# Single swaps in a minibinder against a SipL SPOCS domain-containing protein

The target is a SipL SPOCS domain-containing protein from Bacillota.

Target sequence: MKACRCIGQNVVEIIGLCDFDQFAIGLNKCDLGQWTQISIPEVLQLPCSKPDIATIDTILIDVQIKLAKVIRTPAGECGYPIVNSEGLRLTGKKLAIEGVLQQKIVYTAALCDQPVHFVHFEIPFSAFIVLACDTCMDQKFFIETCVEDVFAIDFNCREIFKNVTLFIQAIPIESCRRNIY

Starting minibinder: GSELDRQLEEYFEQMLQIAREWNLGPSAEANIERQREAARKAKTTERKRFKLEFARELLEQMRELAAQQ

Modelled complex:
């Protein structure tokens, strides 16, 4: 046998997904809301102390936002931001977001009694949301996230390639718009 | 439009080829097919370009992992 292939015929249960179609409706309805989308790739390797995977049972995803702060960036002109051919606005202001993707994998081990094991992985990520050029530098935002999907492929009993697609929306807090817009 | 769609289809076909060659199983093929359908349903150029970048990254990682086996 050239390679260990962990055979699982059932769909892996993923906990933490949002209903993107419902989330997208909210994006269209939010006044002044800004959003972005990112993907977060990782190859997850089991720690040496953990037994090989027989079956992956559950992947739990939780997003934690650690920081959201307005920053100055290179810009187009205020009032008429330059939009490049890919739709990116260059307004001179972005919301810099830092977060952590908390991930737990629950699996059945490749041992005689087939015990259930889990491992936890933490992946930092960053994202930027383009803001209006007249956004106040101390504007605060409530950050909503939507885990749209998780792509996961196991190549062997110890490695999982995973990629998470994530939507992030920033909603201004308070009436800062009246003072700074 | 149709150039983005053509590139997307090419990337997903290559991913499916890898999954079959390495016998990754029906769960892996179903996951790739779900991602392909999501890319087909993307309605804006911005979403299509995101899906293209996503597909390219997936394919590169799958190739790297396969080469390491």
């Amino acid at each position: 046998m050239k390679a260990c292939r962990c055979i699982g015929q059932n769909v892996v249960e993923i906990i933490g997904l949002c209903d993107f179609d419902q989330f997208a409706i909210g994006l269209n309805k939010c006044d002044l809301g800004q959003w972005t989308q990112i993907s977060i790739p990782e190859v997850l390797q089991l720690p040496c102390s953990k037994p090989d995977i027989a079956t992956i049972d559950t992947i739990l995803i939780d997003v934690q936002i650690k920081l959201a702060k307005v920053i100055r960036t290179p810009a187009g002109e205020c009032g008429y931001p330059i939009v490049n051919s890919e739709g990116l606005r260059l307004t001179g202001k972005k919301l810099a977001i830092e977060g952590v993707l908390q991930q737990k994998i629950v699996y059945t081990a490749a041992l005689c009694d087939q015990p259930v094991h889990f491992v936890h992985f933490e992946i930092p990520f960053s994202a930027f949301i383009v803001l209006a050029c007249d956004t106040c530098m101390d504007q605060k935002f409530f950050i909503e996230t939507c885990v749209e999907d998780v792509f996961a492929i196991d190549f062997n009993c110890r490695e999982i390639f995973k990629n998470v697609t994530l939507f992030i929306q920033a909603i201004p807090i308070e009436s800062c718009r009246r003072n700074i817009y | 439009g149709s150039e983005l769609d053509r590139q997307l289809e090419e990337y997903f076909e290559q991913m499916l080829q890898i999954a079959r060659e390495w016998n990754l199983g029906p769960s892996a093929e179903a996951n790739i097919e779900r991602q392909r359908e999501a890319a087909r349903k993307a309605k804006t150029t911005e979403r299509k370009r995101f899906k293209l970048e996503f597909a390219r990254e997936l394919l590169e990682q799958m190739r790297e992992l396969a080469a390491q086996q």

All structures and binding effects here are computed, so experiments might show something different.

## Phe50Ile

The first mutant is Phe50Ile, and its predicted binding is weaker than the starting design's. In binder helix 3, Phe50 lies against the target's Gln37, Ile38 and Thr165. A short, branched isoleucine may cover that surface poorly, but the mutant cannot be placed reliably enough to tell. The start remains the working design.

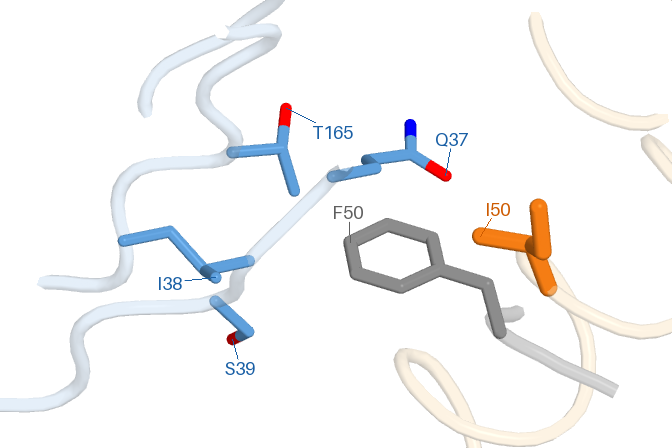
Phe50Ile, with the old side chain gray, the new one orange, and target residues Gln37, Ile38, Ser39 and Thr165 blue. In every panel, a dashed line is a polar contact in that particular model; some don't hold up in repeat predictions, and the text doesn't count them.

## Ile32Met

The predicted consequence of Ile32Met is weakened binding. Ile32, in binder helix 2, rests on the target's Phe151. Methionine is also hydrophobic, though more flexible, and with no dependable model of its contacts the loss goes unexplained. Isoleucine stays.

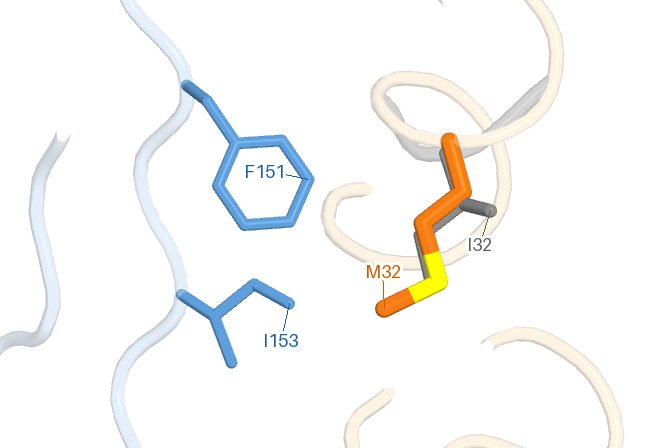
Ile32Met laid onto the earlier design's pose, beside target Phe151 and Ile153.

## Asn31Gln

Asn31Gln makes predicted binding much stronger. This helix 2 position keeps its contact with target Phe151 and adds a hydrogen bond to the backbone of target Ala152, presumably because the extra methylene brings the amide within reach. Binder Trp22 also gains packing on target Phe155, while binder Ala28 and Gln35 lose some of theirs. This mutant becomes the working design.

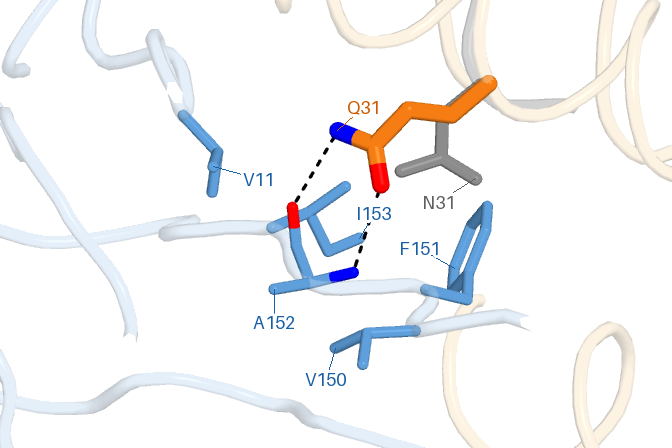
Asn31Gln with target Val150, Phe151, Ala152 and Ile153.

## Lys51His

For the Lys51His mutant, binding is expected to deteriorate sharply. Lys51, in helix 3, forms a salt bridge with target Glu148, which histidine only grazes. A shorter, mostly neutral side chain seems a poor partner for that carboxylate, and lysine is retained.

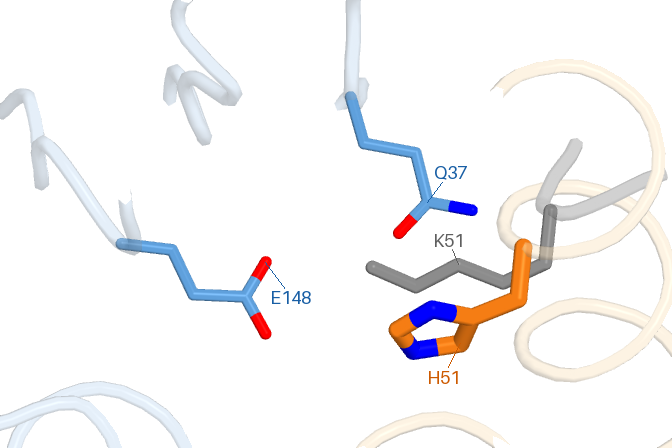
Lys51His beside target Gln37 and Glu148.

## Ala28Arg

With Ala28Arg, modelled binding is far weaker than the working design's. Ala28, in helix 2, makes only glancing contact with target Ile153. There may be no room for a long, charged arginine, though that is a guess, since the mutant's placement is uncertain. The swap is dropped.

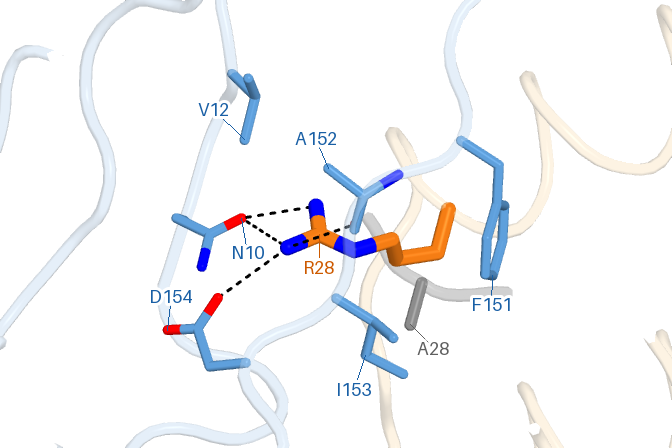
Ala28Arg among target Asn10, Val12, Phe151 and Ile153.

## Phe50Ala

The computed result of Phe50Ala is weakened binding. Removing the ring trades packing on target Gln37, Ile38 and Thr165 for faint contact with target Trp35 and Gln37, probably leaving the patch uncovered. Farther away, binder Trp22 and Leu24 come off target Phe155. The working design is unchanged.

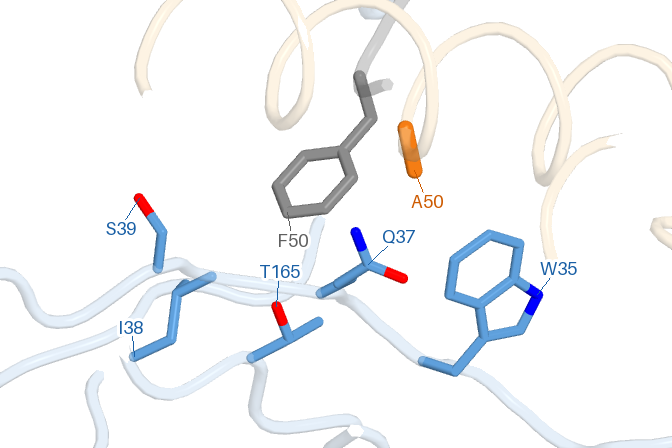
Phe50Ala with target Trp35, Gln37, Ile38 and Thr165.

## Phe50Leu

Phe50Leu makes modelled binding much weaker. Leucine settles against target Trp35 instead of the patch the ring covers, and binder Gln35 loses its hydrogen bond to target Asp149. Hydrophobic character alone appears insufficient here, and the swap is set aside.

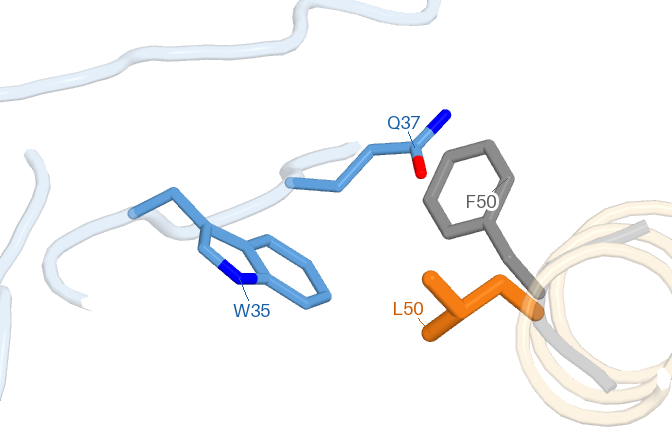
Phe50Leu near target Trp35 and Gln37, with the old binder laid onto the new pose.

## Gln35Asn

For Gln35Asn, binding is predicted to improve greatly. In helix 2, Gln35 hydrogen-bonds to target Asp149, whereas the shorter asparagine bonds to the backbone of target Val150. A less flexible amide meeting a fixed strand backbone plausibly makes the better fit. Binder Leu24 also moves from target Phe155 to Ile153, and binder Ser27 and Ala28 gain packing on target Val11 and Phe151, respectively. Asn35 joins Gln31 in the working design.

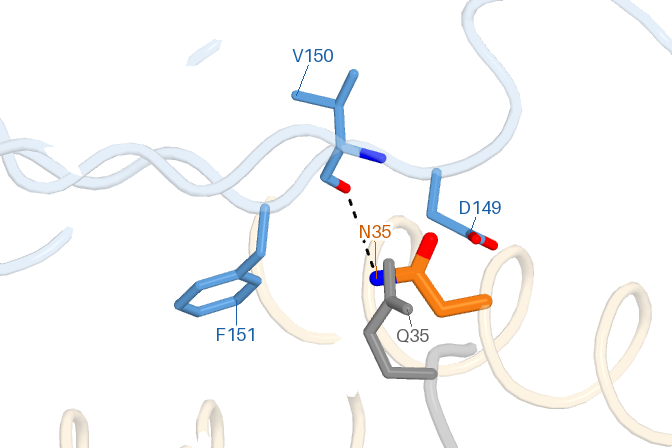
Gln35Asn alongside target Asp149, Val150 and Phe151.

## Asn35Tyr

Next is Asn35Tyr, whose computed binding falls far below the working design's. Tyrosine leans on target Asp149 but gives up the backbone bond to target Val150, and the packing just gained by binder Ser27 and Ala28 disappears. The ring may be too bulky to let helix 2 sit properly. Asparagine stays.

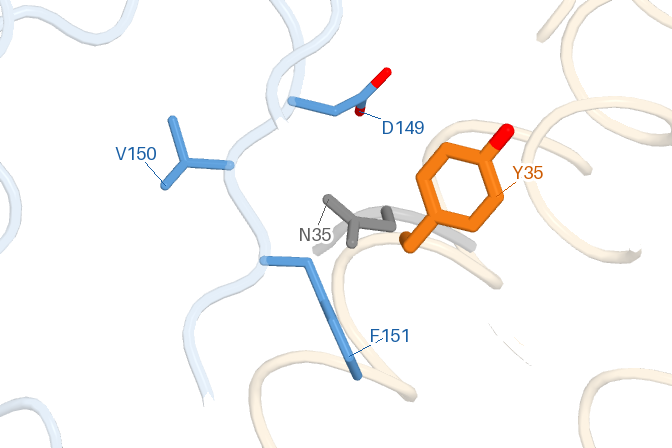
Asn35Tyr with target Asp149, Val150 and Phe151.

## Ser27Ile

The expected effect of Ser27Ile is greatly weakened binding. Ser27, in helix 2, touches target Val11 and hydrogen-bonds to its backbone. Isoleucine contacts target Asn10 and Val12 instead, and its side chain cannot make that bond. This stretch of backbone seems to prefer a polar neighbour, so serine remains.

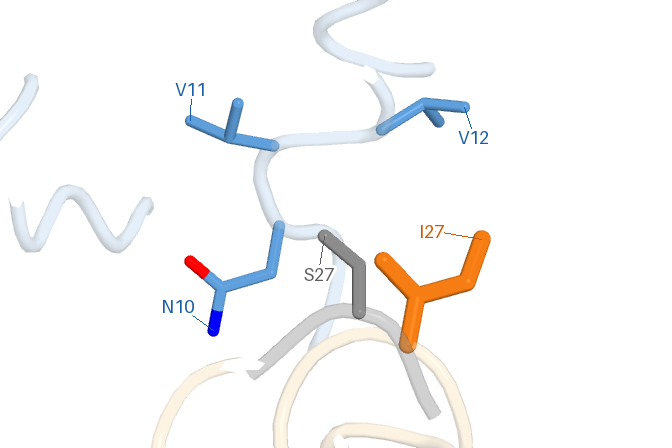
Ser27Ile beside target Asn10, Val11 and Val12.

## Phe50Asn

Phe50Asn makes predicted binding far weaker. Like alanine, asparagine only brushes target Trp35 and Gln37, and it is probably too short to replace the ring's packing. Binder Arg47 also loses its contact with target Phe167. The swap is not carried forward.

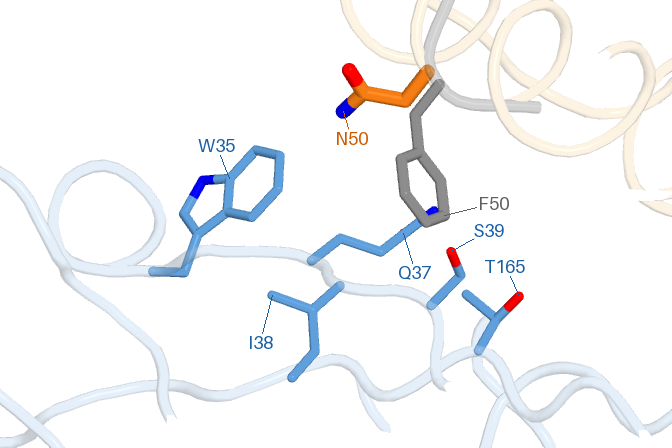
Phe50Asn near target Trp35, Gln37, Ile38 and Thr165.

## Glu46Phe

For Glu46Phe, computed binding deteriorates severely. Glu46, in helix 3, rests on target Trp35, and phenylalanine keeps that contact while also reaching target Glu86. However, the binder shifts, and its Ser27 loses both packing and hydrogen bonding to target Val11. The shift may cost more than the local contact gains. Glutamate is kept.

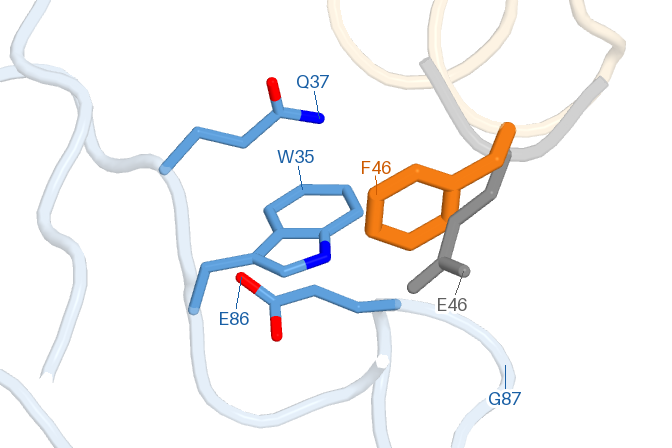
Glu46Phe with target Trp35, Gln37, Glu86 and Gly87.

## Phe50Lys

The Phe50Lys mutant is predicted to bind more strongly than the working design. Lysine gives up target Ile38 and Thr165 but lies along both Trp35 and Gln37, while binder Ala38 gains contact with target Glu148. Its long aliphatic stem may preserve the Gln37 packing that alanine, leucine and asparagine lack, although those swaps were not all made in the same background. Lys50 enters the working design.

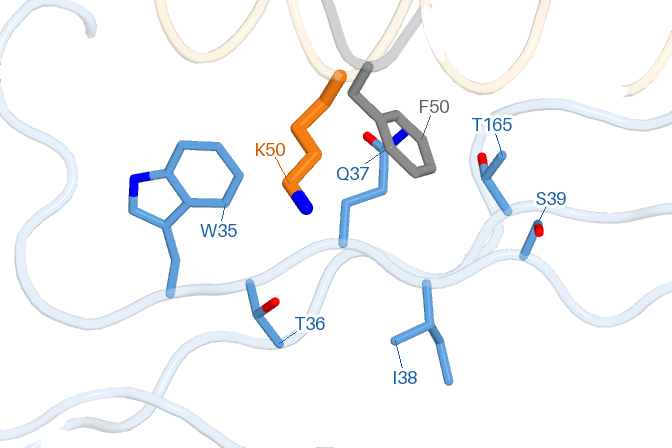
Phe50Lys among target Trp35, Gln37, Ile38 and Thr165.

## Ala38Lys

The modelled consequence of Ala38Lys is much weaker binding. Ala38, in helix 2, sits against target Glu148. Lysine bonds to that residue's backbone and forms a salt bridge with target Asp149, which looks attractive locally. But binder Arg34 leaves target Leu17 and Cys18 for Asp149 and Val150, and binder Ala28 comes off target Phe151. That rearrangement may outweigh the new bonds. Alanine stays.

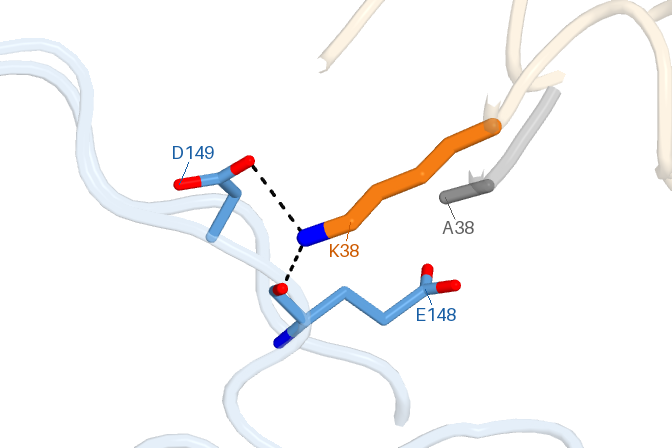
Ala38Lys beside target Glu148 and Asp149.

## Asn23Asp

Asn23Asp makes essentially no difference to predicted binding. Asn23, in a binder loop, skims target Ile7, Gly8 and Gln9, and aspartate skims only Ile7. So peripheral a position probably tolerates the charge. The working design keeps asparagine.

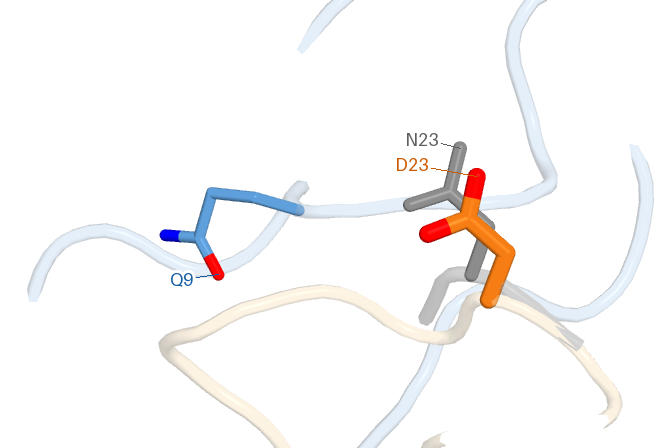
Asn23Asp near target Gln9.

## Arg47His

For Arg47His, binding is expected to stay about the same. Arg47, in helix 3, contacts the target's Phe20, Leu32, Trp35 and Phe167, hydrogen-bonds to its Gln37 and pairs with its Glu148. Histidine retains only the two phenylalanines, so the contacts do not explain why so little changes. Arginine remains.

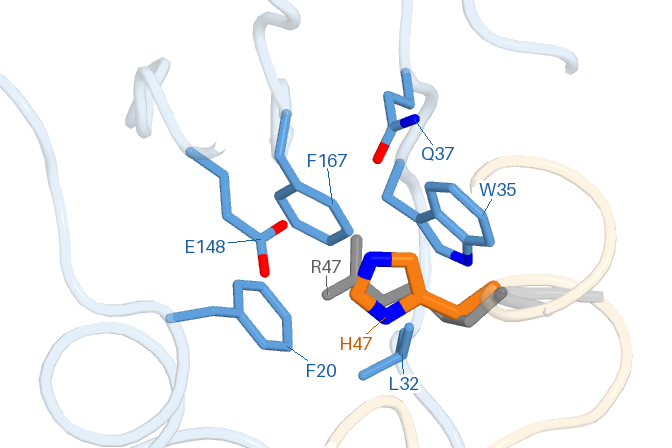
Arg47His with target Phe20, Leu32, Trp35, Gln37, Glu148 and Phe167.

## Asn35Tyr again

Asn35Tyr, now made alongside Lys50, is predicted to bind far more weakly than the working design. Tyrosine again touches target Asp149 without the backbone bond to Val150. This time the binder shifts, and its Arg34 loses hold of target Leu17 and Cys18. The repeat supports a preference for a compact amide, and Asn35 stays.

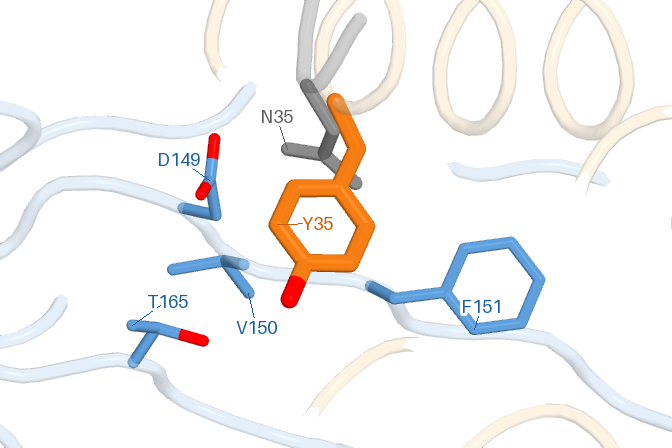
Asn35Tyr beside target Asp149, Val150, Phe151 and Thr165.

## Ser27Asn

The computed outcome of Ser27Asn is roughly preserved binding. In the current working design, Ser27 only grazes target Asn10 and Val11. Asparagine rests on Val11 and bonds to the backbone of target Gln9 and Val11. That fits a preference for polar side chains, though it is unclear why the added bonds bring no gain. Serine is retained.

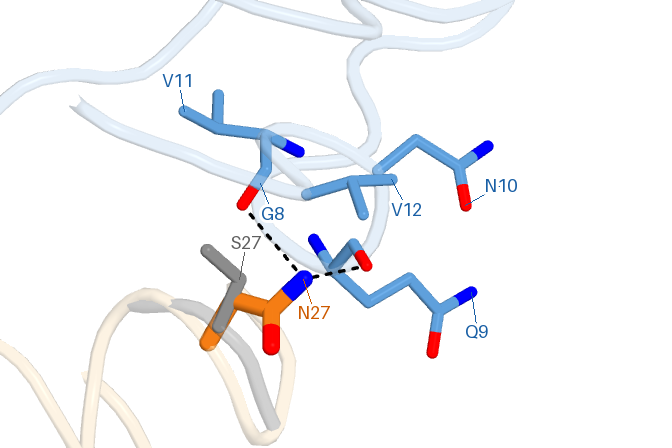
Ser27Asn alongside target Gln9, Asn10 and Val11.

## The overall best design

The best design carries Asn31Gln, Gln35Asn and Phe50Lys. Its interface is modelled with confidence, and its predicted binding is far stronger than the start's.

Final sequence: GSELDRQLEEYFEQMLQIAREWNLGPSAEAQIERNREAARKAKTTERKRKKLEFARELLEQMRELAAQQ

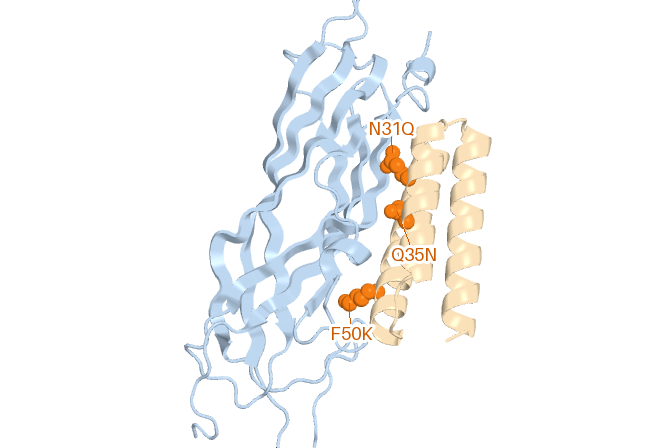
The whole final complex, with the target pale blue, the binder pale orange and the side chains changed from the start as orange spheres.

## What this target wants from a binder

Along helix 2, the predictions favor amides of a length that meets the target's strand backbone: glutamine at binder position 31 for Ala152, and asparagine at 35 for Val150. They favor keeping alanine at 28 and 38, isoleucine at 32 against target Phe151, and a small polar residue at 27.

Along helix 3, they favor lysine at 50, lying on target Trp35 and Gln37, and lysine at 51, pairing with target Glu148 and Asp149. Binder Phe54, Leu58, Met62 and Leu65 supply hydrophobic packing across target Phe151, Phe155, Phe161 and Thr165, although no swap tests them. Binder position 47 accepts arginine or histidine, and loop position 23 accepts asparagine or aspartate.

The predictions argue against long, charged side chains at binder positions 28 and 38, aromatic rings at 35 and 46, isoleucine at 27, methionine at 32, histidine at 51, and short or branched residues at 50. An added local contact seems to be worth little when it unseats the rest of the binder.